The target is a bacterial Rrf2 family transcriptional regulator.

Target sequence: MKLITKNTDYAIRALLHLARNGGEYVSSREISREETIPLPYLRRILQRLREEKLITAREGANGGVKILQEPTEIRISRLIEIFQGDVALLDCVFRKDICSNIKTCPLRRRIKKIEKEVVKELDCVTIESLLDDLNLNLNKGDN

Starting minibinder: SEEELREEVEFLYRFLEYLENMDDEDIIEMIRLMTGDDEYDYGGMSKEELIEALLNAFIEDLKENGYDYSLLNN

All structures and binding outcomes here are computer predictions, not measurements.

The first variant is N65Y, in the binder's third helix, where N65 only grazes the target's R43. The sequence containing N65Y is predicted to bind far more loosely than the starting design, which remains the baseline. The model finds no reliable pose, so new contacts cannot be assigned. A bulky, rigid ring may be hard to fit beside R43.

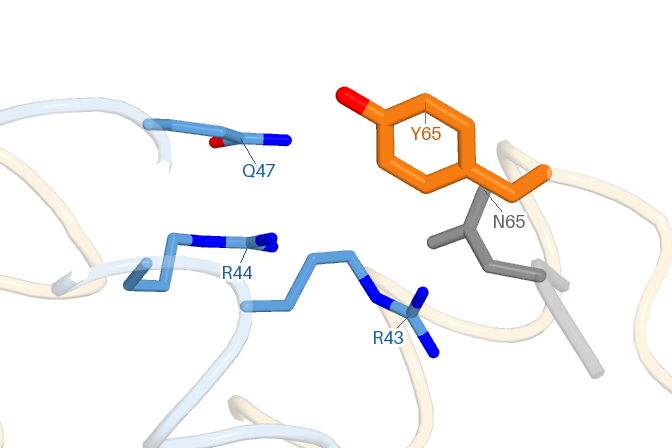
N65Y laid onto the starting pose near target R43, R44 and Q47, with the old side chain gray, the new one orange and target residues blue. Only one of the repeated predictions is pictured each time, with dashes for its possible hydrogen bonds; the discussion ignores those that don't recur across predictions.

E29D shortens an acidic side chain in the second helix. E29 lies against target T5 and N7, hydrogen bonding to both and to the backbone of K6 and N7. For this variant, the modelled interface binds better, and E29D enters the baseline. D29 keeps just the hydrogen bond from its own backbone to N7, while binder D26 gains one to the backbone of target K6. The glutamate's side-chain bonds appear dispensable, but the contacts do not clearly explain the gain.

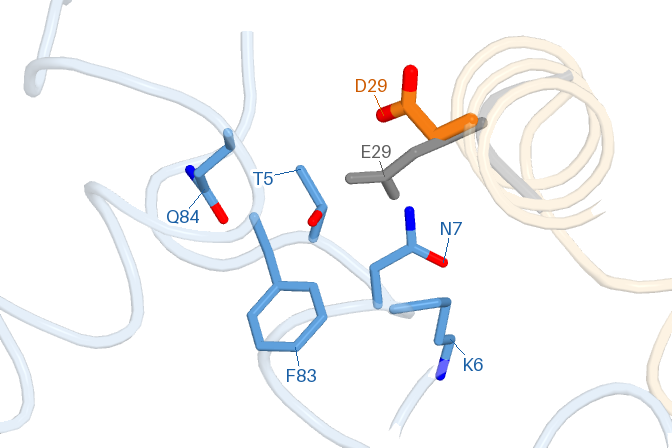
E29D with target T5, K6 and N7.

D61L replaces a third-helix aspartate that rests against target P40 and forms salt bridges with R43 and R44. Predicted affinity drops sharply, and D61 stays. No dependable pose emerges. Leucine probably fails because it puts a nonpolar group where the arginines had a negative partner.

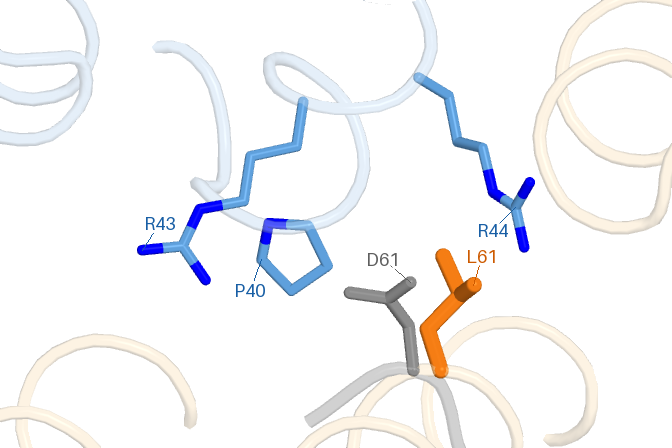
D61L with target P40, R43 and R44.

E8I sits in the first helix, where E8 pairs with target R33 and touches L39. The sequence containing E8I is expected to bind more loosely and is set aside. I8 still touches L39 but cannot form the salt bridge, and new contacts from binder D23 to target K2 and binder N65 to target R43 do not compensate. The site seems to need a polar group more than nonpolar bulk.

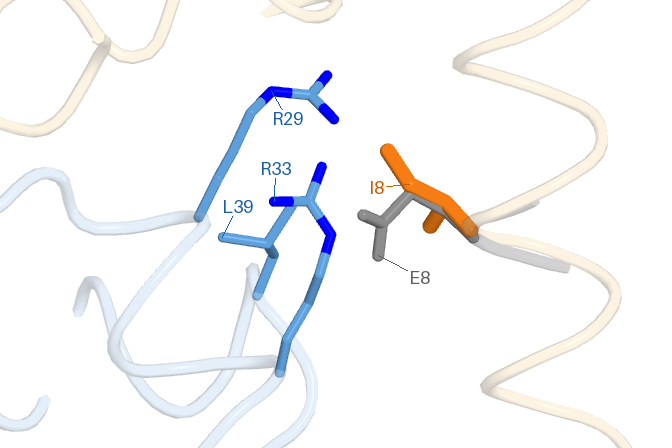
E8I with target R29, R33 and L39.

M22E falls in the loop after the first helix, where M22 leans against target K6. For this variant, the computed interface binds better, so M22E joins E29D in the baseline. E22 keeps that contact and adds salt bridges to K2 and K6, although binder D23 loses its bridge to K2. Binder E8, L12 and F15 gain contacts with target L39, P40 and Y41 respectively, while binder F58 leaves P38. Glutamate likely suits the spot because it can both lie along a lysine and pair with its charge.

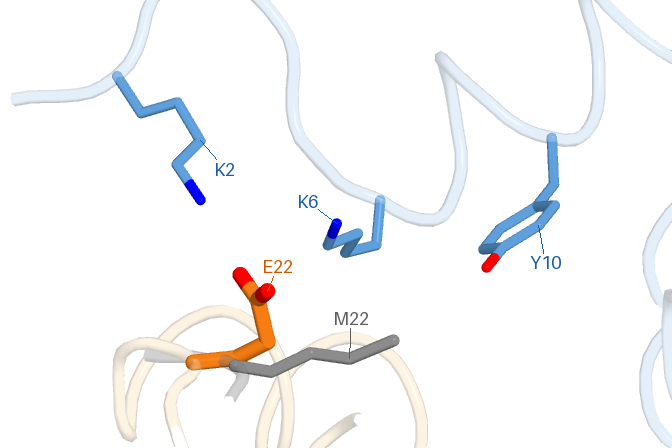
M22E with target K2, K6 and Y10.

K63E reverses a charge in the third helix, at a residue with no lasting target contact. Predicted affinity stays about the same, and the baseline keeps K63. E63 does not engage the target either, suggesting that added negative charge does little without a partner in reach.

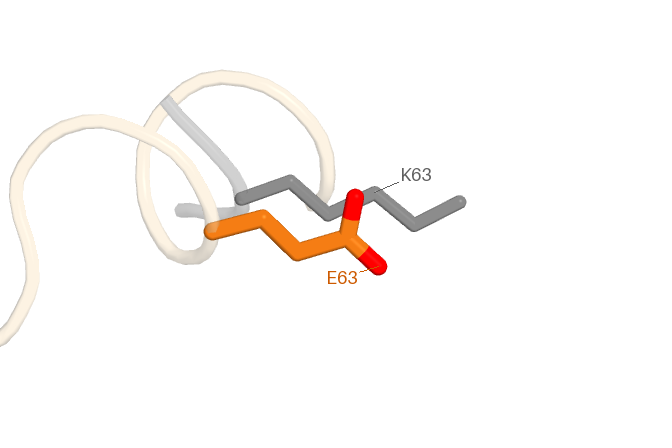
K63E, with no target residue close enough to be drawn.

F11Y adds a hydroxyl to a first-helix ring that sits against the target loop of T36, I37 and P38. The sequence containing F11Y is predicted to bind more loosely and is not kept. Y11 loses those loop contacts and touches target R33 instead. The longer, more polar side chain probably fits poorly against this largely nonpolar patch.

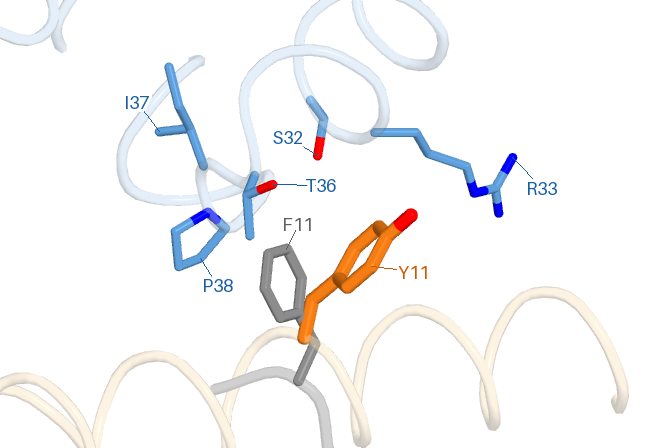
F11Y with target R33, T36, I37 and P38.

D26P alters a second-helix residue that touches target K2 and K6, with a salt bridge to K2 and a hydrogen bond to the K6 backbone. For this variant, the modelled interface binds about as well as the baseline, which retains D26. P26 keeps only the contact with K6. Binder E22 also loses its bridge to K2, while binder E64 gains one to target R44. Pairing with K2 may be worth little, or the new bridge may offset it. Proline is also often tolerated near the start of a helix.

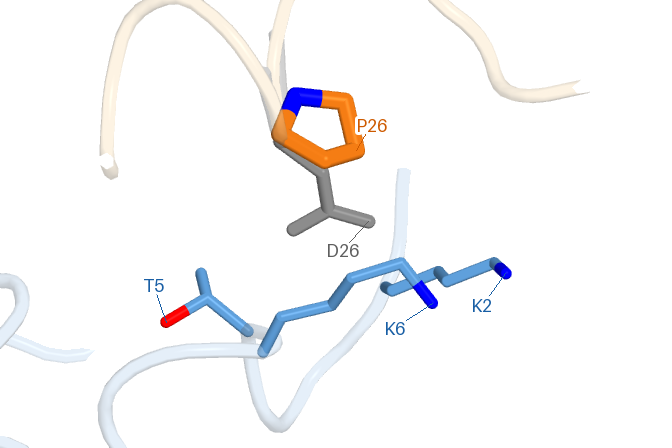
D26P with target K2, T5 and K6.

F15V shrinks a first-helix side chain that spans target Y10, P38 and Y41. Predicted affinity falls steeply, so F15 remains. V15 reaches only P38. Binder E8 loses its hold on target L39, and binder F11 loses T36 while gaining P40. Valine seems too short to fill the space between the tyrosines, and the neighboring contacts appear to depend on that fit.

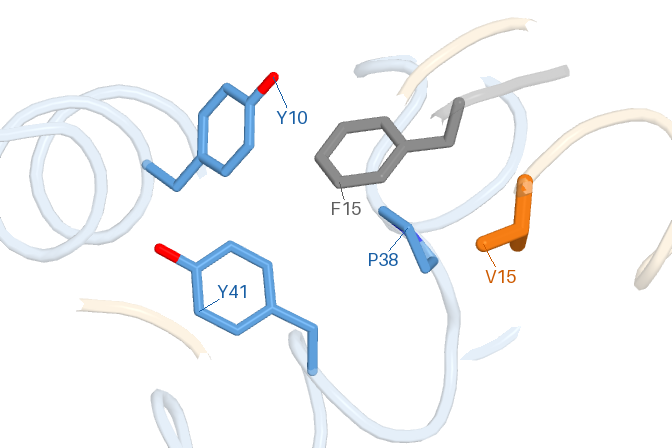
F15V with target Y10, P38 and Y41.

N65Q lengthens the third-helix amide that now rests against target R43. The sequence containing N65Q is expected to bind with much the same tightness, and the baseline is unchanged. Q65 makes the same contact. Taken with N65Y, this suggests room for a slim, flexible polar side chain but not a large ring.

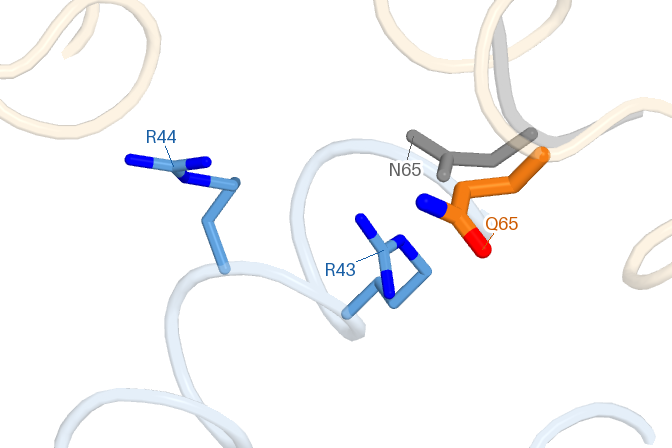
N65Q with target R43 and R44.

M34I lies in the second helix, where M34 nestles against target P40, Y41 and R44. For this variant, the computed interface binds far worse, and M34 is retained. I34 still touches Y41 and R44, and its backbone forms a hydrogen bond to R44, as does binder N65 to R43. However, both this position and binder L12 lose P40. A side chain that branches close to the backbone probably lacks the reach and flexibility to cover the proline.

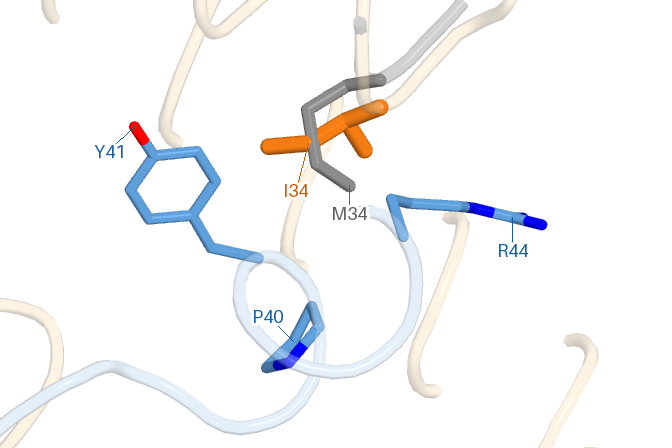
M34I with target P40, Y41 and R44.

E8A trims the first-helix glutamate, which in this baseline touches target L39 and P40 and hydrogen bonds to the L39 backbone. Predicted affinity goes down, and E8 stays. A8 makes no persistent contact. Since isoleucine also fares worse here, the likely requirement is a long side chain with a polar tip.

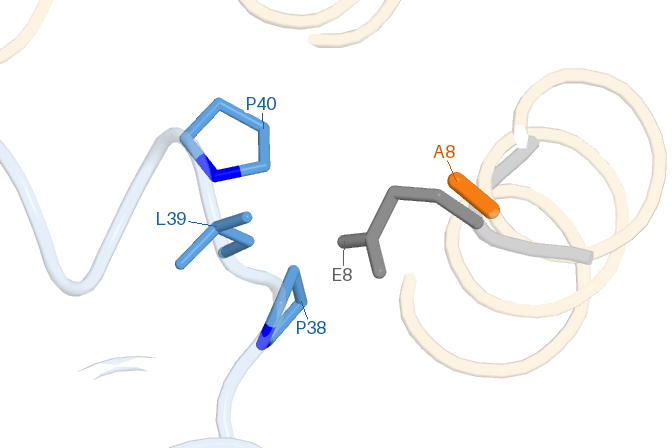
E8A with target P38, L39 and P40.

F11L exchanges the ring against target T36, I37 and P38 for a smaller aliphatic group. The sequence containing F11L is predicted to bind more tightly and becomes the baseline, alongside M22E and E29D. L11 preserves the loop contacts. Binder F58 regains target P38, binder E64 pairs with R44, and binder E8 moves from L39 to a salt bridge with R29, while binder D26 loses its bond to the K6 backbone. Unlike tyrosine, a compact nonpolar residue may fit the loop and let the surrounding helices settle more favorably.

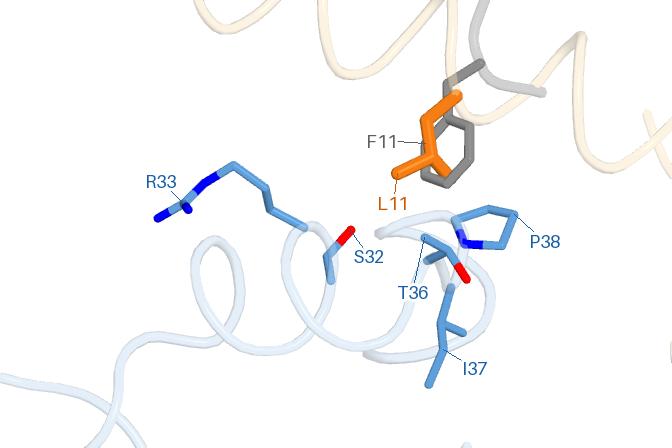
F11L with target T36, I37 and P38.

F58L makes the same exchange in the third helix, where F58 covers target P38, P40 and Y41. For this variant, the modelled interface binds worse, so F58 is kept. L58 holds P40 and Y41 but misses P38. Binder E8 and E64 lose their salt bridges, while binder E4 and E7 pair with target R29 and R33, and E8 returns to the L39 backbone. This broader patch seems to need the full width of a ring.

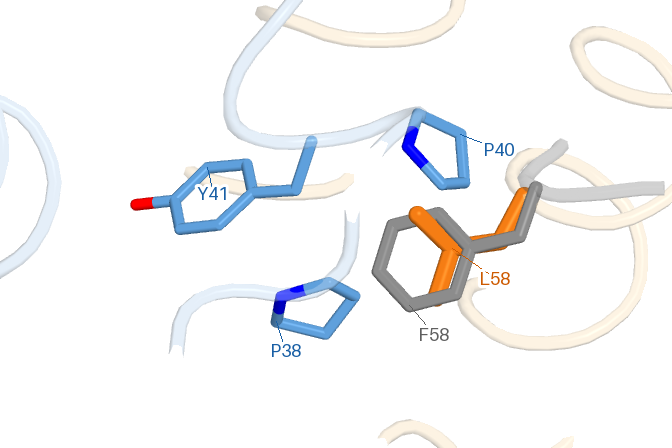
F58L with target P38, P40 and Y41.

M30Y replaces a second-helix methionine lying against target K6 and Y41. Predicted affinity declines, and the baseline keeps M30. Y30 touches the same residues, but binder Y18 loses its hydrogen bond to K6, and binder E22 loses both its contact and its salt bridge there. New contacts from binder F15 to K6 and binder D29 to N7 do not make up the difference. The ring may push the lysine away from its polar partners.

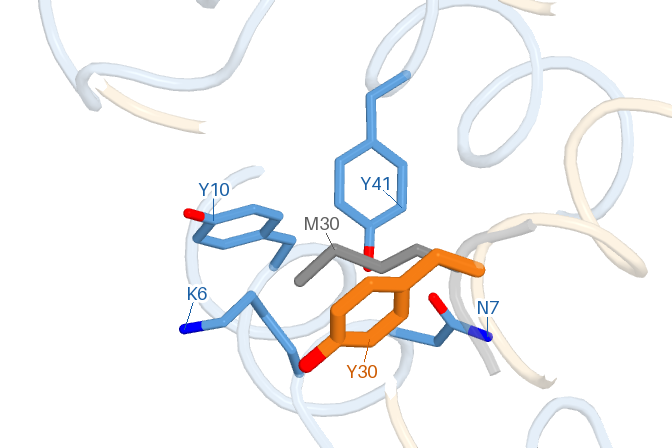
M30Y with target K6, N7, Y10 and Y41.

D29E restores the original second-helix glutamate in place of D29, whose backbone hydrogen bonds to target N7. The sequence containing D29E is expected to bind about as tightly as the baseline, which retains D29. E29 recovers its contacts with T5 and N7 and its bonds to the K6 and N7 backbone, and binder D26 gains a salt bridge to K6. The extra bonds bring no clear benefit. The earlier advantage of aspartate may depend on the surrounding sequence, which now includes M22E and F11L.

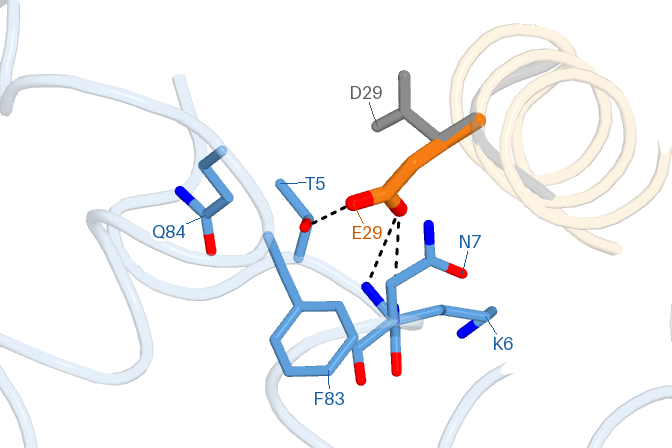
D29E with target T5, K6 and N7.

The best design carries F11L, M22E and E29D. It has a confidently modelled interface and is predicted to bind far better than the starting sequence.

Final minibinder: SEEELREEVELLYRFLEYLENEDDEDIIDMIRLMTGDDEYDYGGMSKEELIEALLNAFIEDLKENGYDYSLLNN

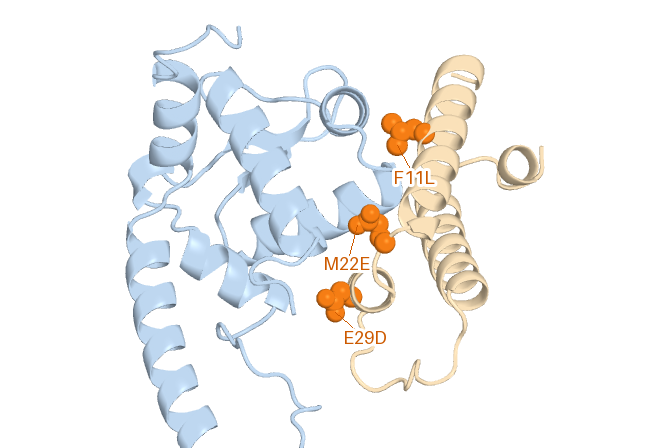
The final complex, with the target pale blue, the binder pale orange and the side chains that differ from the start as orange spheres.

The predictions favor a closely fitted nonpolar core over the target's T36 to Y41 stretch and nearby Y10. On the binder, that means aromatic rings at F15 and F58, a long, flexible side chain at M34, and a compact leucine at position 11. Binder L12, L33 and L62 also line this surface, though they are untested. Methionine is preferred to tyrosine at position 30, beside target K6.

Around that core, the predictions favor acids placed within reach of the target's basic residues: binder D61 against R43 and R44, E22 against K6, and E8 near R29, R33 or the L39 backbone. Binder position 29 accepts either acid in the final sequence, 65 accepts either amide, 26 tolerates proline, and reversing the charge at 63 makes little difference. The replacements to avoid are smaller side chains at 15 or 58, isoleucine at 34, nonpolar residues at 8 or 61, and tyrosine at 11, 30 or 65.